Client: My target is an Lcl C-terminal domain-containing protein from Nitrospinota: MPQTQEDTAQGQRPESERFRENGNGVITDLSLKRVWMKKDTYQLTGKWMNLVQLRDYINQVNQEGFAGYANWRLPTPAEIKSLYVKNQTNKDMEGKPVPMYHIFEPGFGFLAWTSEIRNKVQAMRFGFRKGVMTYDDIYRTSRGATRLVRDMEKAELG

The starting design is an 84-residue minibinder: SPDIGEIEALLGTEEARHYAVALIRITLRRRAKLEDDDPIPPELEAALAKLTTPEEIARFLRQFTDAELREILPSLRAFVEANQ

This is the structural model for those sequences.
């Protein structure tokens, strides 16, 4: 049998080595020790949101306890960029192929807000179509989405 | 067309001024036909960073077309009303 396991430089492990799907709308990330939502905020709500609206939505998600947890948050730039992998293809909300792990639900927004803020009023967004980060106004709604993530609790790390 | 004083009256808080600059940036993206994932040119960002007072922002807004202002000003008024 030929060896097909590619050299996965740090953080680019094959999907089956990095992720576990739990069947309750979340995906465990064994590499980052995080848990992702399977759907992004556009898929969950049908709405594009600016960052202010997303903070309110995240508070609501945590009050309701999505998948039994209350520590959902915006991803950091490094966290969301780690989902961008050139050796896999997913489809965004327009059906366009983008480099993204296939385990996530297709049809997500191609721009994702992150937790990095500058000058009080701009936040970094990651774009899955071009693989780049850009700052945008926290008030801009157009194509505003994100993939919520949470830190594993201590009991989960065991 | 609203005059500069009417626009300035909407810009009393730091939040309203930040929101107005965001609307300006959105309008300039539209003029330039930028894709949603394109950055604004750096020289334009530098010019926008200088817009800090109600007077500076209002004068900048008056340079927009009537069609642009018909989209911008209702949004700014709604933001100001919601954040009172």
């Amino acid at each position: 049998m030929p060896q097909t396991q590619e050299d996965t430089a740090q953080g680019q492990r094959p999907e089956s080595e990095r992720f576990r799907e739990n069947g309750n709308g979340v995906i465990t990330d064994l590499s980052l020790k995080r848990v992702w939502m399977k759907k992004d905020t556009y898929q969950l709500t049908g709405k594009w949101m600016n960052l202010v609206q997303l903070r309110d939505y995240i508070n609501q998600v945590n009050q309701e306890g999505f998948a039994g947890y209350a520590n959902w948050r915006l991803p950091t730039p490094a966290e969301i960029k780690s989902l961008y992998v050139k050796n896999q293809t997913n489809k965004d909300m327009e059906g366009k192929p983008v480099p993204m792990y296939h385990i996530f639900e297709p049809g997500f927004g191609f721009l994702a807000w992150t937790s990095e803020i500058r000058n009080k009023v701009q936040a970094m967004r990651f774009g899955f179509r071009k693989g780049v980060m850009t700052y945008d106004d926290i008030y801009r709604t157009s194509r505003g989405a994100t993939r919520l993530v949470r830190d594993m609790e201590k009991a989960e790390l065991g | 067309s609203p005059d500069i004083g009417e626009i300035e009256a909407l810009l009393g808080t730091e939040e309203a001024r930040h929101y107005a600059v965001a609307l300006i940036r959105i309008t300039l993206r539209r003029r330039a036909k930028l894709e949603d994932d394109d950055p604004i040119p750096p020289e334009l960002e530098a010019a926008l960073a200088k817009l800090t007072t109600p007077e500076e922002i209002a004068r900048f807004l008056r340079q927009f077309t009537d069609a642009e202002l018909r989209e911008i000003l209702p949004s700014l008024r709604a933001f100001v009303e919601a954040n009172q």

Where do they meet?

Consultant: Binder helix 2 lies against the target's Val121, Asp137, Tyr139 and Arg140. The following binder loop reaches target Phe110, Leu111 and Thr134, along with the positively charged Lys130, Arg140 and Arg143. All structures and binding effects here are computed rather than measured, so they may be mistaken.

Client: Binder Glu45 in helix 3 grazes target Gln122, and Ala49 has no lasting contact. What happens to binding with E45N and A49Q?

Consultant: Predicted binding increases, making this variant the running best. Asn45 brushes target Arg118 and Gln122, Gln49 brushes target Arg118 and Asn119, and binder Glu14 gains a salt bridge to target Lys120. These contacts may help, but neither change can be credited alone.

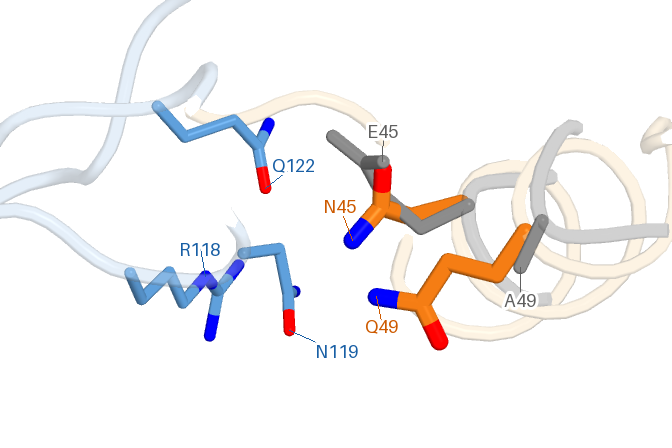
E45N and A49Q near target Arg118, Asn119 and Gln122, with old side chains gray, new ones orange and target residues blue. These views use one predicted model apiece and draw its polar contacts as dashes; the discussion ignores those that don't recur across predictions.

Client: Binder loop residue Asp37 rests against target Phe110 and Leu111 and pairs with Lys130, while Asn45 skims target Arg118 and Gln122. Do D37K and N45F leave binding unchanged?

Consultant: No, predicted binding goes down sharply, and no reliable bound arrangement emerges. Lysine probably repels target Lys130, though N45F may contribute.

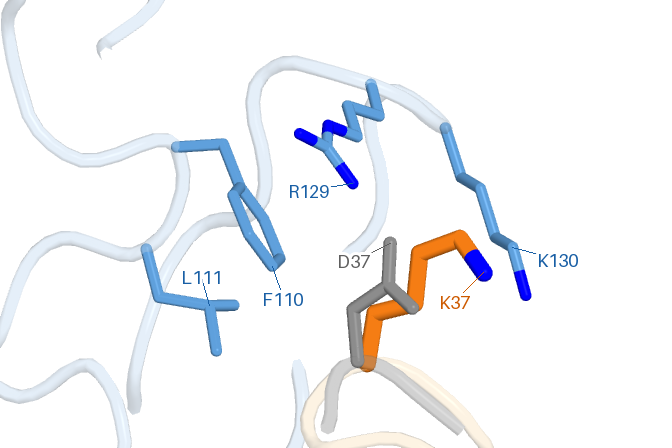
D37K laid onto the earlier design's pose, beside target Phe110, Leu111, Arg129 and Lys130.

Client: Ala22 in helix 2 contacts target Asp137 and Tyr139, and the binder loop's Pro39 contacts target Thr134. Does the A22G, P39V variant lose or gain affinity against the running best?

Consultant: It is predicted to lose a great deal. Val39 still meets Thr134, but Gly22 only grazes Asp137. Binder Arg25 stops packing against Asp137, and binder Asp36 loses its backbone hydrogen bond to target Arg140. Glycine may leave a gap, and losing proline may slacken the loop.

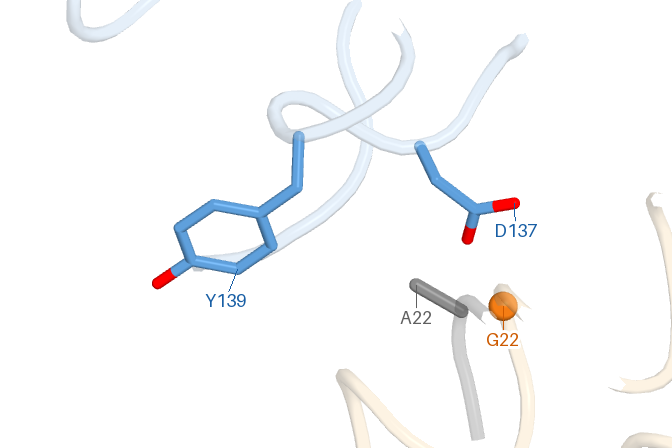
A22G beside target Asp137 and Tyr139.

Client: In helix 2, Tyr19 leans on target Tyr139 and Ile26 on target Arg140. Say what Y19F with I26H does to the interaction.

Consultant: It greatly loosens the modelled interaction. Phe19 keeps its partner, but His26 has none, and binder Ala22 comes away from Tyr139. The missing hydroxyl, the histidine or both could be responsible.

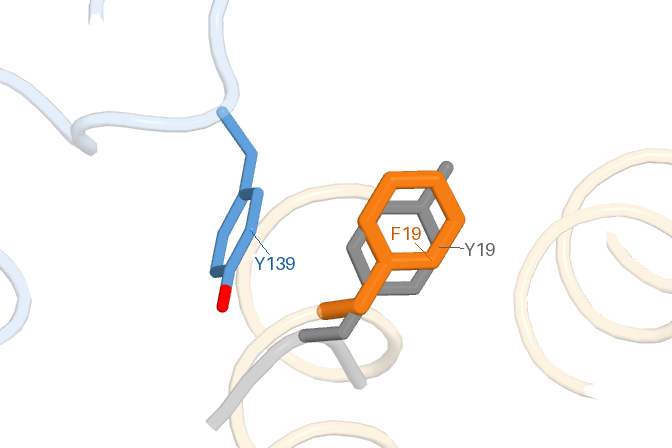
Y19F beside target Tyr139.

Client: Suppose D37M alone replaces the aspartate touching target Phe110, Leu111 and Lys130. What happens to binding?

Consultant: Predicted binding decreases steeply, and the binder cannot be placed with confidence. Methionine might seem suited to the hydrophobic neighbours, so this suggests that aspartate's salt bridge or compact shape matters more.

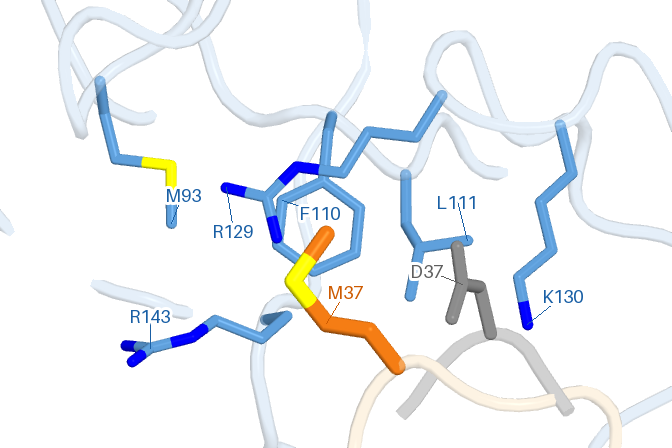
D37M laid onto the earlier design's pose, among target Met93, Phe110, Leu111, Arg129, Lys130 and Arg143.

Client: Next in the binder loop, Asp38 also forms a salt bridge with target Lys130. Does D38W leave binding unchanged?

Consultant: No, computed binding falls a long way, without a dependable pose. Tryptophan cannot pair with the lysine's charge as aspartate does, and its bulk may disturb the loop.

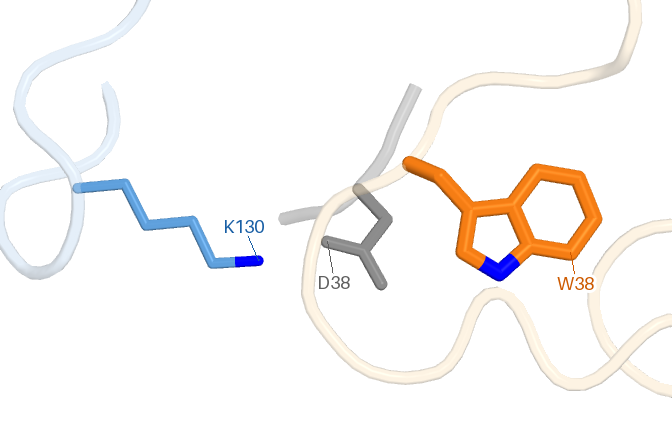
D38W laid onto the earlier design's pose, beside target Lys130.

Client: Binder Ala22 still sits against target Asp137 and Tyr139. Does A22F lose or gain affinity?

Consultant: It gains predicted affinity and becomes the running best. Phe22 keeps both partners and reaches target Arg140 too. The ring probably fills space that alanine left open, outweighing the packing lost between binder Arg25 and Asp137 and between binder Ile26 and Arg140.

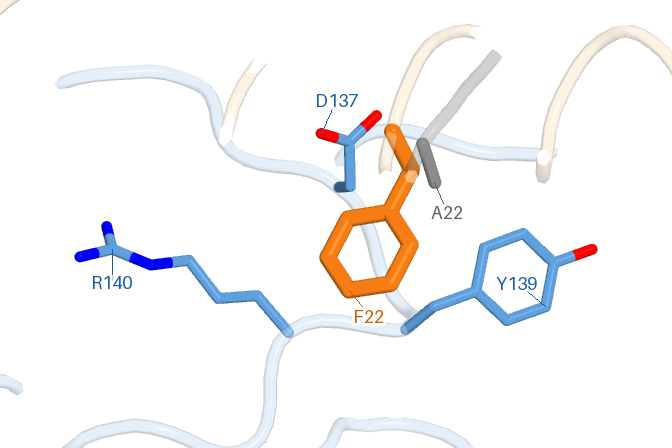
A22F beside target Asp137, Tyr139 and Arg140.

Client: Arg25 in helix 2 retains a salt bridge to target Asp137. What does R25N do to the interaction?

Consultant: It loosens the predicted interaction severely. Asn25 hydrogen-bonds to Asp137, and binder Asn45 gains a hydrogen bond to target Gln122, but binder Asp36 loses packing with target Phe110 and its backbone hydrogen bond to target Arg140. Neutral hydrogen bonds apparently cannot replace the charge pair.

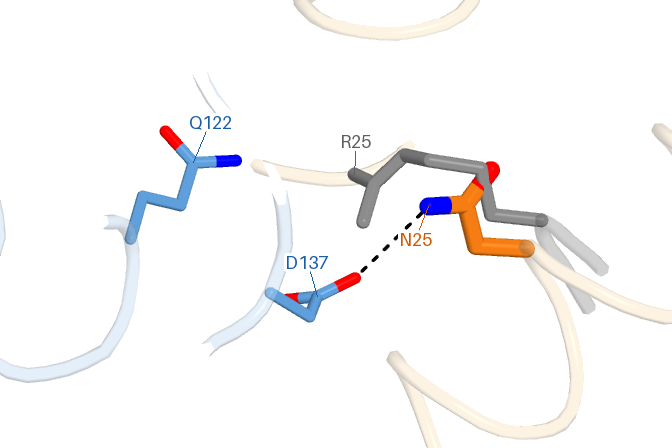
R25N with target Gln122 and Asp137.

Client: Binder Phe22 covers target Asp137, Tyr139 and Arg140, while Arg25 pairs with that aspartate. What happens with F22V and R25H?

Consultant: Binding is expected to decrease greatly. Val22 touches the same residues and His25 hydrogen-bonds to Asp137, while binder Asp36 loses packing against target Phe110 and Arg143. The missing salt bridge is again a likely cause, though the smaller valine may add to it.

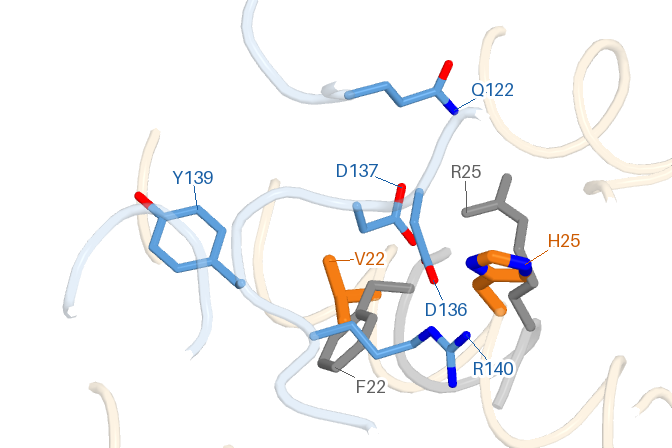
F22V and R25H with target Gln122, Asp136, Asp137, Tyr139 and Arg140.

Client: In the running best, helix 2's Glu14 only brushes target Lys120, and Tyr19 rests on target Tyr139. Do E14D and Y19M leave binding unchanged?

Consultant: No, modelled binding drops heavily. The shorter Asp14 has no stable partner, while Met19 still meets Tyr139. Reduced reach or loss of the aromatic side chain could explain it.

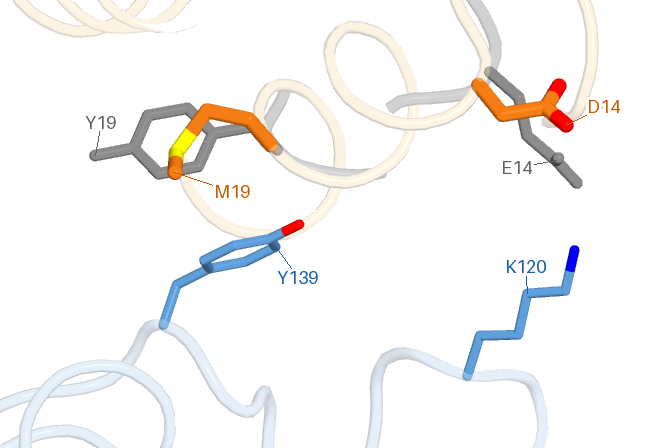
Y19M and E14D with target Lys120 and Tyr139.

Client: Binder Ile26 now makes no steady contact, nor does Glu56 in helix 4. Does the I26E, E56Q variant lose or gain affinity?

Consultant: It gains affinity in the prediction, so both changes join the running best. Glu26 lies against target Arg140 and forms a salt bridge with it, despite the nearby negative charge of target Asp136. Binder Arg29 also gains a salt bridge to Asp136. Gln56 stays out of contact, so the new charge pairs are a plausible explanation, although I26E is not tested alone.

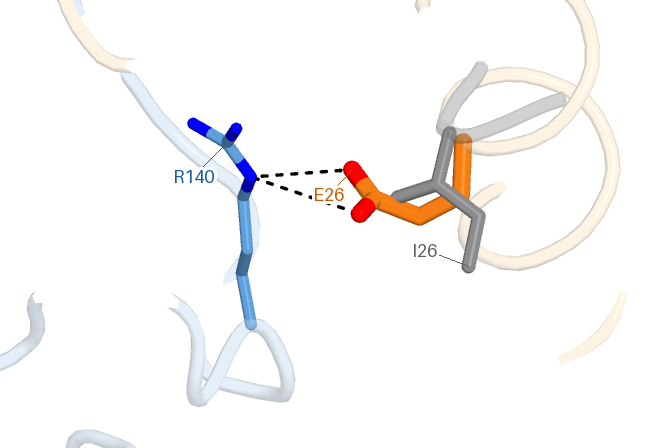
I26E beside target Arg140.

Client: Neither Asp3, near the binder's start, nor Glu6 in helix 1 engages the target. Say what D3T with E6R does.

Consultant: Nothing notable; the predicted interaction holds, probably because both new residues also stay clear of the target. The changes are not carried forward.

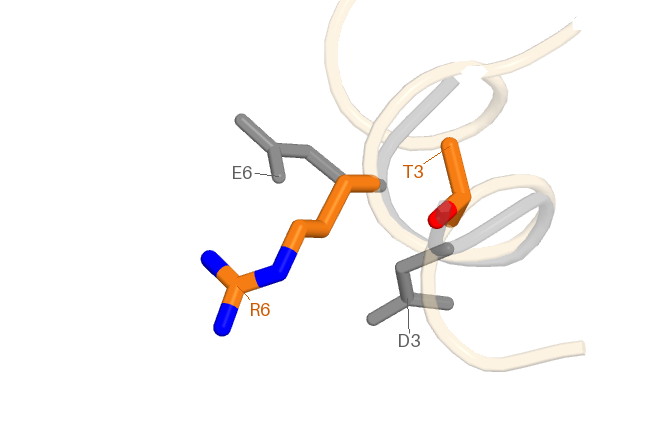
D3T and E6R, with no target residue close enough to draw.

Client: Binder Glu26 pairs with target Arg140 and binder Arg29 with target Asp136, each close to a like charge too. What happens with E26G and R29K?

Consultant: Predicted binding decreases drastically, leaving no trustworthy pose. Glycine removes a salt bridge and may weaken helix 2, while lysine may not reproduce arginine's geometry.

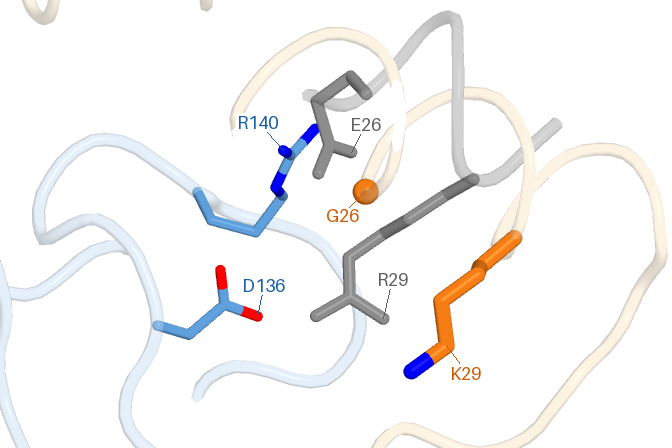
E26G and R29K with target Asp136 and Arg140.

Client: Binder Tyr19 contacts target Tyr139, and Arg29 lies along target Arg140 while pairing with Asp136. Do Y19F and R29K leave binding unchanged?

Consultant: No, it is predicted to go far down, again without a reliable placement. Both changes are conservative, so tyrosine's hydroxyl or arginine's broad charged group may matter, but their effects cannot be separated.

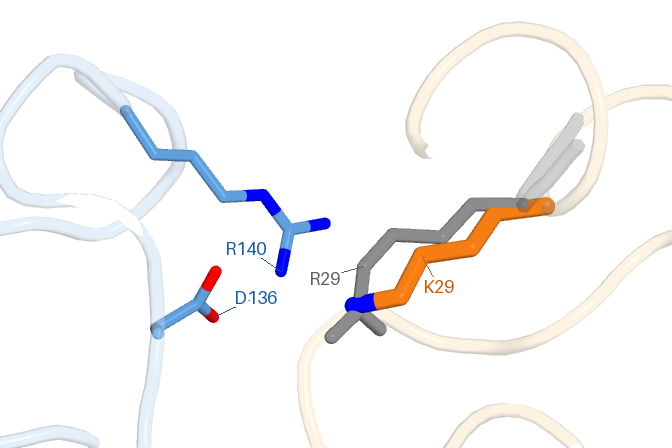
R29K with target Asp136 and Arg140.

Client: Ser75 in binder helix 5 has no persistent target contact. Does S75G lose or gain affinity?

Consultant: Neither, to any notable degree, in the prediction. Gly75 also lacks a partner, which probably explains it, and the running best keeps serine.

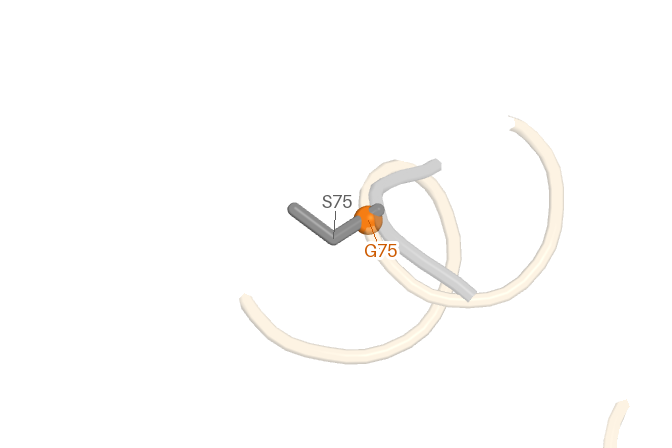
S75G, with no target residue near enough to draw.

Client: Which design comes out best overall?

Consultant: The one carrying A22F, I26E, E45N, A49Q and E56Q, which has a confidently modelled interface and is predicted to bind far better than the start: SPDIGEIEALLGTEEARHYAVFLIRETLRRRAKLEDDDPIPPELNAALQKLTTPEQIARFLRQFTDAELREILPSLRAFVEANQ

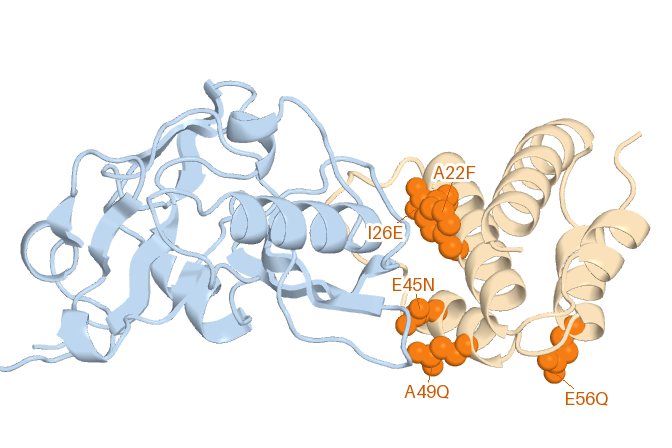
The whole final complex, with the target pale blue, the binder pale orange and side chains that differ from the start as orange spheres.

Client: What does this target want from a binder?

Consultant: The predictions favor an acidic binder loop, with Asp37 and Asp38 facing target Lys130. Binder Asp36, never varied, engages target Arg140, Ser142 and Arg143.

On helix 2, they favor a large aromatic residue at 22, spanning target Asp137, Tyr139 and Arg140, with complementary charges alongside: Arg25 for target Asp137, Glu26 for target Arg140 and Arg29 for target Asp136. Binder Tyr19 against target Tyr139 and binder Glu14 near target Lys120 also look worth keeping. The evidence is clearest at 22, 25, 37 and 38, where changes appear singly.

They argue against replacing the loop's aspartates at 37 and 38 with hydrophobic or positive residues, or removing the charge at 25. Less certainly, because these changes come in pairs, they disfavor shrinking residue 22 and making even conservative swaps at 19 and 29.